# A nanobody on the helix and loop surface of a chemoreceptor zinc-binding protein

The surface covered by this nanobody lay on a chemoreceptor zinc-binding protein from Pseudomonadota. It combined a helix bearing aromatic, aliphatic and acidic side chains with a neighbouring loop whose backbone was open to hydrogen bonding. The binder's CDR1 and CDR2 rested on the helix, while CDR3 reached both helix and loop. All structures and outcomes here came from computation, not from an assay.

Target sequence: MSAFFFQRINDHIQYLNRLQRALDKAEDFTCSTCHECKLGIWFDQEGKDEVTACGMDPQALAEPHTAFHDACFRALECRHAGDAAGERAAITEMYKHSNTLINLLMELDKAGQAKK

Starting nanobody: QVQLVESGGGSVQAGGSLRLSCAASGYTSSIHVMGWFRQAPGKEREGVAALIESRGTAYYADSVKGRFTVSLDNAKNTVYLQMNSLKPEDTALYYCAALSGVSIRLLSPSHYNYWGQGTQVTVSA

Here is the predicted structure of the unmutated complex.
């Protein structure tokens, strides 16, 4: 696994851990857009071409990544509205999209190594 | 890139009212929260009010609840702060701020991506 994709997987795992701690223990947390994290910045600049070169449709990566960040927004919007069920559902969606994203990043890492 | 421009500051006697405006321009579709902050001389910048645009949900500092109202004009990309029953303690430089995201602590200035230059509000006793 390349250092870049390993770090992007770790970034999203830590993002979820920080969110869960903040929700459980009154720590502060900010959900940001998918364009502001390191994976999103890379994807917007050069990653679409690199993903295509690895044989993956760039949208196959972009969709779960965007959905992960959108679910974070919904979780916090629901929390501010007092909608506990909506908050839980949105967090469940974040875990689902995180798992999809991790698997895709591992596929990209394997594809990139195979070409070298 | 988002630019924020405040207006509507001024001087008023205690008990009076002012309405601040914040016009947003640029990539405003990326903004999820608009906030109002203030800083009095020698004090740290503090949160006054915030609005989550998707739900129109407003949040206020305890010191301004019932006196201040935040609102949004979507057609003009403009956020307002209506300040009623003003007190000398409300004297400060007022800032508009925007967040591309949502935070648990909506009144924490450290989360906000974009800031206006501020508008002065002075309340005489």
């Amino acid at each position: 696994m390349s250092a870049f994709f390993f770090q992007r997987i770790n970034d999203h795992i830590q993002y979820l851990n920080r969110l869960q701690r903040a929700l459980d223990k009154a720590e502060d947390f900010t959900c940001s857009t998918c364009h502001e994290c390191k994976l999103g910045i890379w994807f917007d600049q050069e990653g679409k071409d690199e993903v295509t070169a690895c044989g993956m449709d760039p949208q196959a990566l972009a969709e779960p990544h965007t959905a992960f960040h959108d679910a974070c927004f919904r979780a916090l919007e629901c929390r501010h509205a007092g909608d506990a069920a909506g908050e839980r559902a949105a967090i469940t969606e974040m875990y689902k999209h995180s798992n999809t994203l991790i698997n895709l990043l591992m596929e990209l890492d394997k594809a990139g190594q195979a070409k070298k | 890139q988002v630019q924020l421009v405040e207006s509507g500051g001024g001087s008023v006697q205690a008990g009076g009212s002012l309405r601040l405006s914040c016009a947003a321009s640029g990539y405003t579709s990326s903004i999820h929260v608009m906030g109002w902050f203030r800083q009095a001389p020698g004090k740290e910048r503090e949160g006054v009010a915030a609005l989550i645009e998707s739900r129109g949900t407003a949040y206020y500092a305890d010191s301004v609840k019932g006196r201040f109202t935040v609102s949004l004009d979507n057609a003009k990309n403009t956020v307002y702060l209506q300040m009623n029953s003003l007190k000398p303690e409300d004297t400060a430089l007022y800032y508009c701020a925007a967040l591309s995201g949502v935070s648990i602590r909506l009144l924490s200035p450290s989360h906000y991506n974009y800031w206006g230059q501020g508008t002065q509000v002075t309340v005489s006793a």

Residues are numbered sequentially along each chain, not by an antibody scheme. Each trial was built on the template, the best design up to that point, and compared with it. Substituted residues belong to the binder, and their contact partners to the target.

## The helix face around Phe73 and Glu77

Trial 1 combined H32R and R105N. His32 had packed on Phe73, while Arg105 had hydrogen-bonded to the Ala26 backbone and packed on Asp28. Predicted affinity was far higher, and this design became the template. Arg32 still lay on Phe73, Asn105 kept a bond from its backbone to Asp28, and the binder's Val102 gained packing on Phe73 and Glu77. CDR3 may have settled more closely on the helix, though neither substitution could be credited alone.

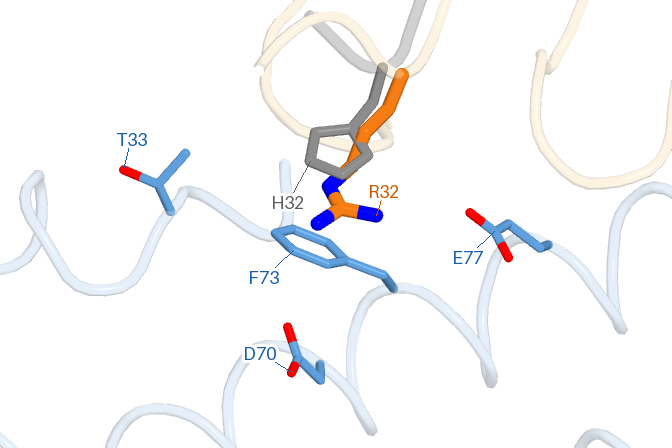
H32R beside the target's Thr33, Asp70, Phe73 and Glu77, with the old side chain gray, the new one orange and target residues blue. Each close-up shows one of several predicted models, with close polar atoms joined by dashes; some don't hold up in repeat predictions, and the text doesn't count them.

Trial 2 introduced S54N and G101A. Ser54 had hydrogen-bonded to Glu77, and Gly101 had only grazed Cys31 and Phe73. The pair ranked worse and was dropped. Asn54 kept the bond, Ala101 made only faint contact, and the binder's Asn105 gained packing on Asp28, so the contacts offered no clear explanation.

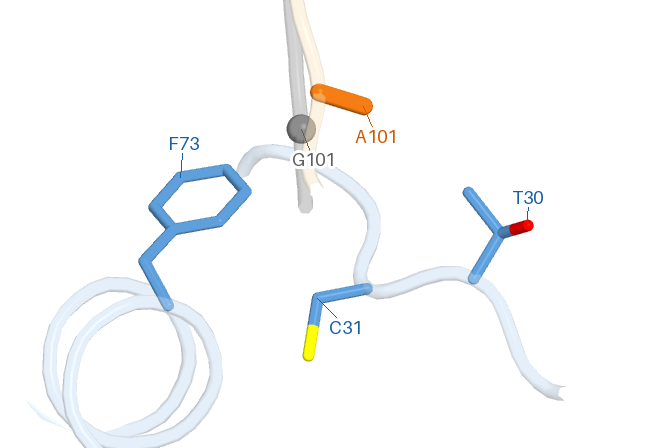
G101A with the target's Thr30, Cys31 and Phe73.

In trial 3, T57S removed a methyl group from a CDR2 residue that had packed on His80. Predicted affinity was about the same, and Thr57 stayed. Ser57 had no lasting contact, but the binder's Tyr59 now packed on His80 and hydrogen-bonded to its backbone, perhaps making up the loss.

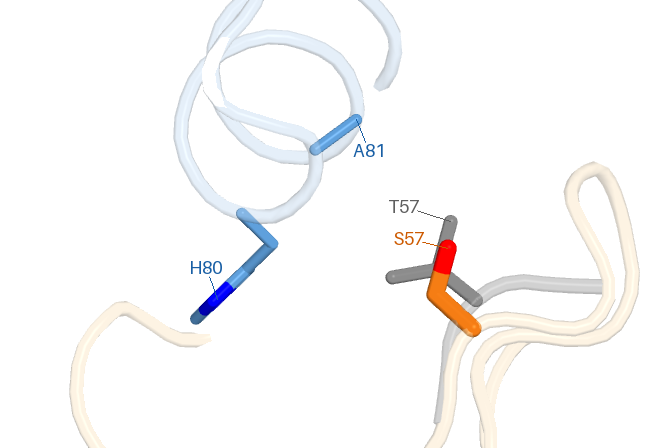
T57S near the target's His80 and Ala81.

Trial 4 tested V102T. Val102 had made a backbone-to-backbone hydrogen bond with Cys31 and packed on Phe73, Leu76 and Glu77. The calculation strongly disfavored the change, and valine remained. Thr102 kept the bond and packed on Cys31, Phe73 and Leu76, but no longer on Glu77. Threonine is shaped much like valine, so the likely cost was placing a hydroxyl, which is expensive to strip of water, against a largely nonpolar patch.

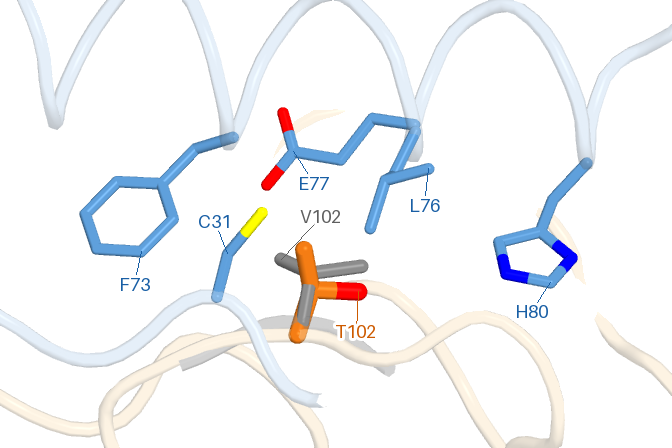
V102T among the target's Cys31, Phe73, Leu76, Glu77 and His80.

## The end of the helix and the acidic rim

Trial 5 paired R55Y with L106I. In the template, Arg55 had packed on Glu77 and Ala81 and formed a salt bridge with Asp83, while Leu106 had rested on His80. This variant was predicted to bind more weakly and was set aside. Ile106 still touched His80, and Tyr55 packed on Glu77, Cys78 and Ala81. The neutral ring could not replace the salt bridge, a plausible source of the loss.

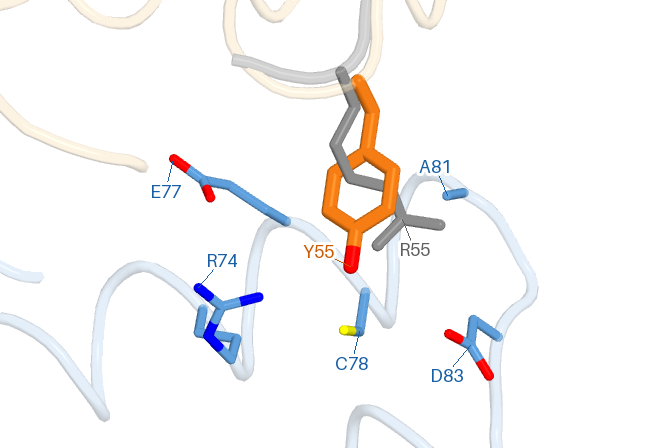
R55Y with the target's Arg74, Glu77, Cys78, Ala81 and Asp83.

Trial 6 made R55L and N113Y, replacing the same arginine and an asparagine that had only brushed Glu36. Predicted affinity was lower, so the template stood. Tyr113 packed on Glu36 and hydrogen-bonded to it, and Leu55 packed on His80 and Ala81. However, the Asp83 salt bridge was gone, as was the packing of the binder's Ile52 on Glu77. Both Arg55 replacements suggested that positive charge suited this acidic edge, although neither was tested alone.

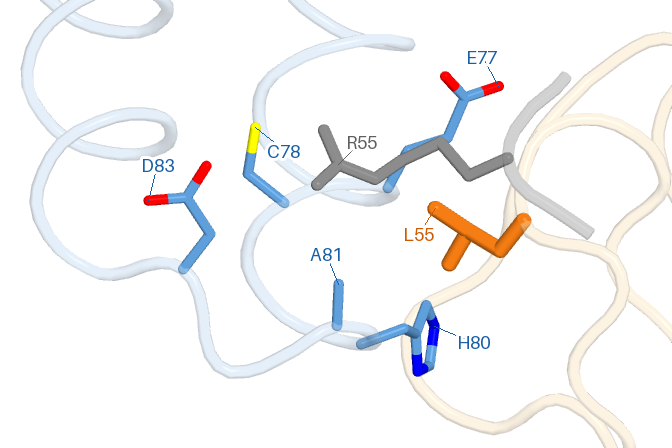
R55L with the target's Glu77, Cys78, His80, Ala81 and Asp83.

Trial 7 brought together R32N and H111R. Arg32 had lain on Phe73, and His111 had hydrogen-bonded to Asp28 and Thr30. The design ranked far worse and was discarded. Asn32 still touched Phe73, and Arg111 formed a salt bridge with Asp28 but lost the bond to Thr30. The binder's Arg55 switched its salt bridge from Asp83 to Glu77, and its Val102 lost contact with Glu77. The new charge pairs apparently did not offset these disturbances.

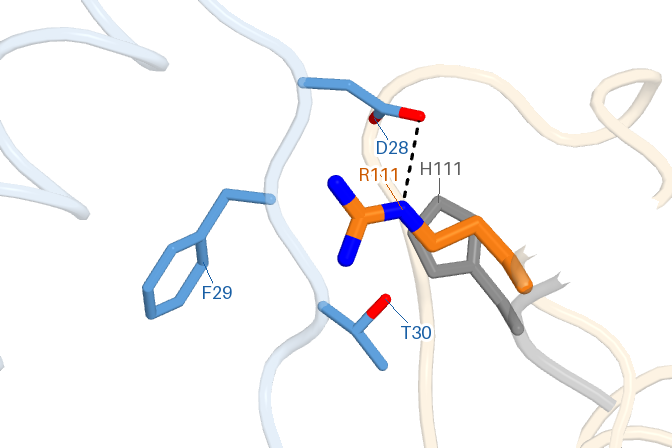
H111R beside the target's Asp28, Phe29 and Thr30.

In trial 8, N105H replaced a residue that had bonded to Asp28 through its backbone. The calculation showed no clear preference, and Asn105 was retained. His105 kept that bond, packed on Asp28 and added a hydrogen bond to the Ala26 backbone. At this probably exposed edge, the new bond may have been worth little more than the bonds to water it replaced.

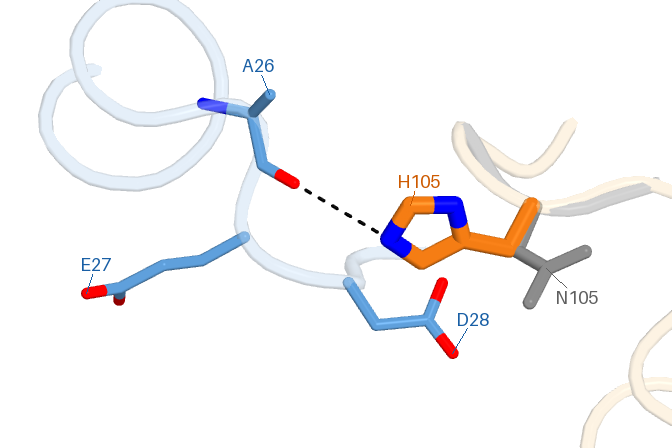
N105H along the target's Ala26, Glu27 and Asp28.

Trial 9 applied T57N and L106W to residues that had both packed on His80. The pair was expected to reduce affinity sharply and was not kept. The complex could not be modelled with confidence, leaving the new contacts unknown. Tryptophan may have been too bulky beside His80, but the asparagine could also have contributed.

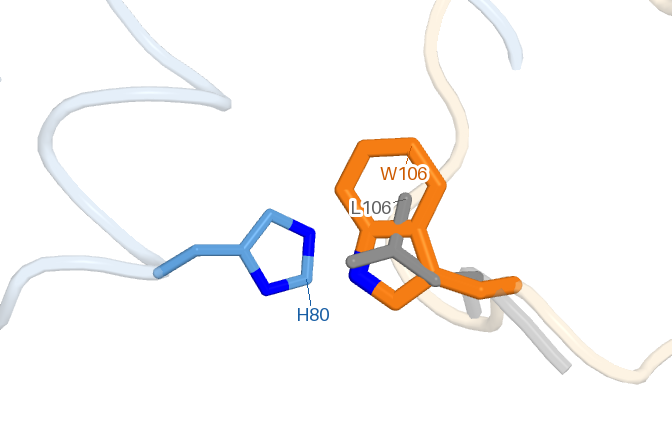
L106W next to the target's His80.

## CDR3 between helix and loop

Trial 10 combined V102I and S103A. Val102 had occupied the patch of Phe73, Leu76 and Glu77, while Ser103 had packed on Thr30 and bonded through its backbone to His80. The calculation disfavored the pair, and the template was unchanged. The new residues preserved these contacts, though the binder's Ile52 lost its packing on Glu77. The larger isoleucine may have nudged CDR2, or the serine hydroxyl may have mattered in a way the contacts did not show.

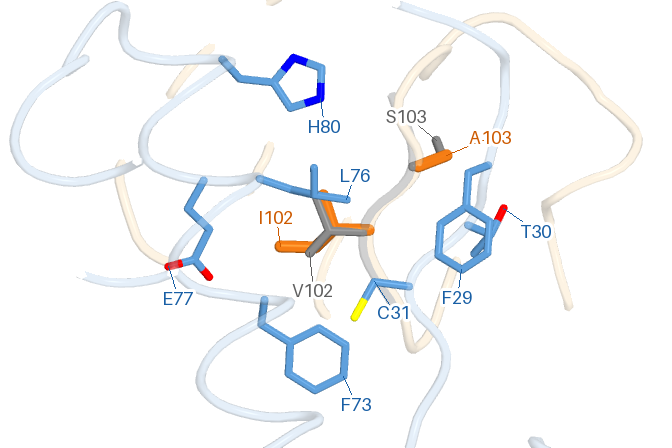
V102I and S103A with the target's Phe29, Thr30, Cys31, Phe73, Leu76, Glu77 and His80.

Trial 11 introduced T57I and G101W. Thr57 had leaned on His80, and Gly101 had sat just within reach of Cys31 and Phe73. Predicted affinity was much lower, and neither was carried forward. No reliable binding arrangement emerged. Since the design with Ala101 had also ranked worse, this position may have needed glycine's small size or flexibility, although each variant carried another substitution.

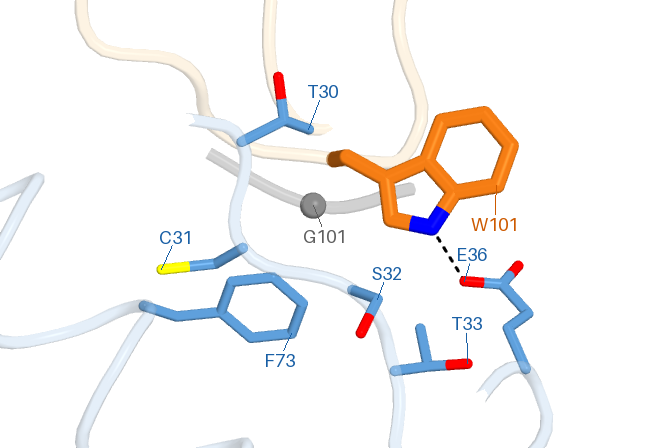
G101W with the target's Thr30, Cys31, Ser32, Thr33, Glu36 and Phe73.

Trial 12 made S100R and I104M. Ser100 had scarcely reached Thr33 and Phe73, while Ile104 had packed on Ala22 and Leu76 and shared a backbone hydrogen bond with Phe29. The variant was predicted to bind more tightly and became the template. Arg100 formed a salt bridge with Glu36. Met104 kept the earlier contacts and also packed on Ala26, Glu27, Asp28, Phe29 and Arg79, its long, flexible chain apparently filling the pocket between loop and helix more fully. Either change, or both, could have produced the gain.

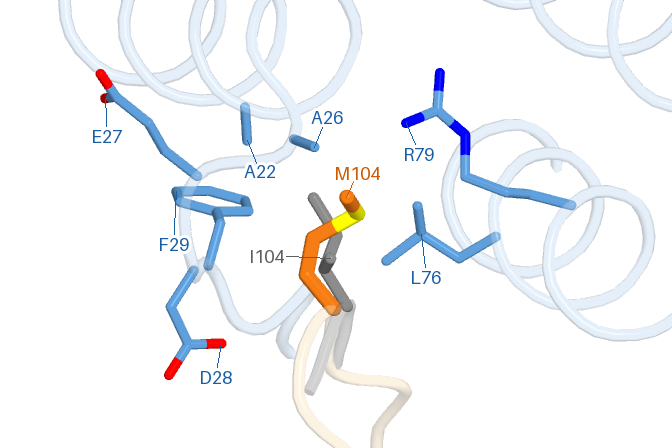
I104M among the target's Ala22, Ala26, Glu27, Asp28, Phe29, Leu76 and Arg79.

## The loop around Asp28 and Thr30

Trial 13 paired H111Q with N113Y. His111 had packed on and hydrogen-bonded to Asp28 and Thr30, and Asn113 had lain at the fringe of Glu36. The result ranked worse, so both were dropped. Gln111 bonded to Thr30 but only packed on Asp28, and Tyr113 found no stable partner. The missing bond to Asp28 was a possible cause.

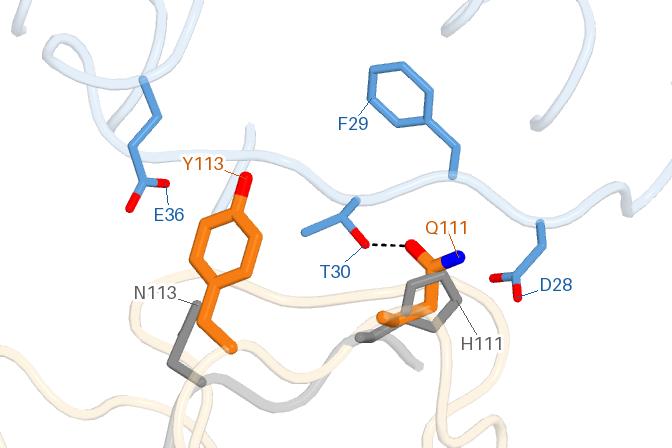
H111Q and N113Y with the target's Asp28, Phe29, Thr30 and Glu36.

In trial 14, H111N alone replaced that same histidine over Asp28 and Thr30. The substitution was expected to enhance affinity, and it entered the template. Asn111 hydrogen-bonded to Asp28 and Thr30 without the ring's packing. Its short amide probably fitted these partners more comfortably than histidine, whereas the longer glutamine and arginine had each failed to keep the full bonding pattern.

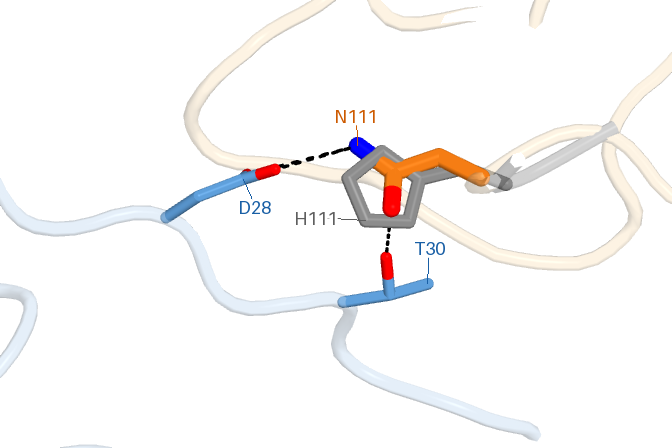
H111N facing the target's Asp28 and Thr30.

Trial 15 tested V102L and S103D. Val102 had bridged Cys31 and the helix face, and Ser103 had contacted Thr30 and His80. The design was predicted to bind far more weakly and was rejected. Its placement on the target was too uncertain for contacts to be read. Leucine may have fitted the valine site poorly, or aspartate may have been repelled by the acidic surroundings.

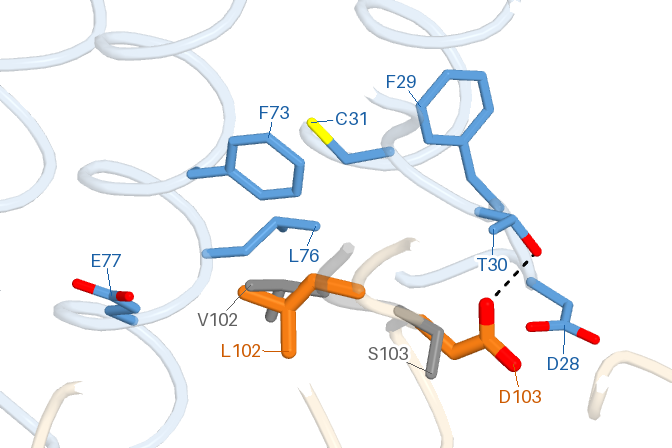
V102L and S103D with the target's Asp28, Phe29, Thr30, Cys31, Phe73, Leu76 and Glu77.

Trial 16 revisited N105H on the current template, where Asn105 had packed on Asp28 as well as bonding to it through its backbone. The ranking was again essentially unchanged, and asparagine stayed. His105 kept these contacts and once more reached the Ala26 backbone, supporting the inference that this bond added little.

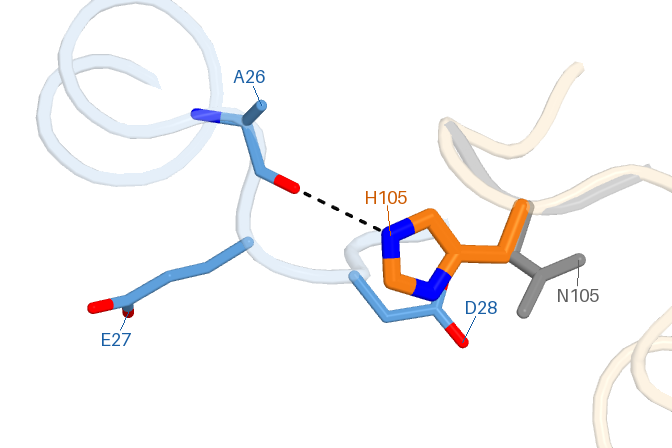
N105H beside the target's Ala26, Glu27 and Asp28.

## The whole interface

The best design came from trial 14 and carried H32R, S100R, I104M, R105N and H111N. Its predicted affinity was far higher than that of the starting nanobody. In its confidently modelled interface, the binder's Arg32 also formed a salt bridge with the target's Glu77.

Final nanobody: QVQLVESGGGSVQAGGSLRLSCAASGYTSSIRVMGWFRQAPGKEREGVAALIESRGTAYYADSVKGRFTVSLDNAKNTVYLQMNSLKPEDTALYYCAALRGVSMNLLSPSNYNYWGQGTQVTVSA

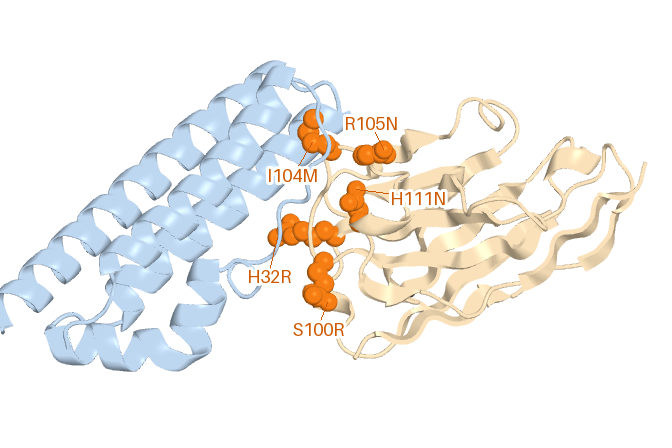
The final complex, with the target pale blue, the binder pale orange and side chains that differ from the start as orange spheres.

The predictions favored a CDR3 that hydrogen-bonded backbone to backbone with the target's Phe29 and Cys31 and set nonpolar side chains against the helix. They preferred valine at binder position 102, on Phe73 and Leu76, and a design with methionine at 104, in the adjoining pocket. Around this core, the best design placed arginines at 32, 55 and 100, opposite the target's Glu77, Asp83 and Glu36, though none was tested in isolation. The clearest single gain was a short polar side chain, asparagine at 111, bonding to Asp28 and Thr30. Position 105 accepted asparagine or histidine, and 57 threonine or serine.

The calculation argued most directly against a hydroxyl at 102. On the weaker evidence of paired substitutions, it also disfavored enlarging Gly101 or Val102, aspartate at 103, tryptophan at 106, longer side chains at 111 and removing the charge at 55. An added hydrogen bond or salt bridge was not enough by itself, and the favored designs were those that kept the core contacts in place.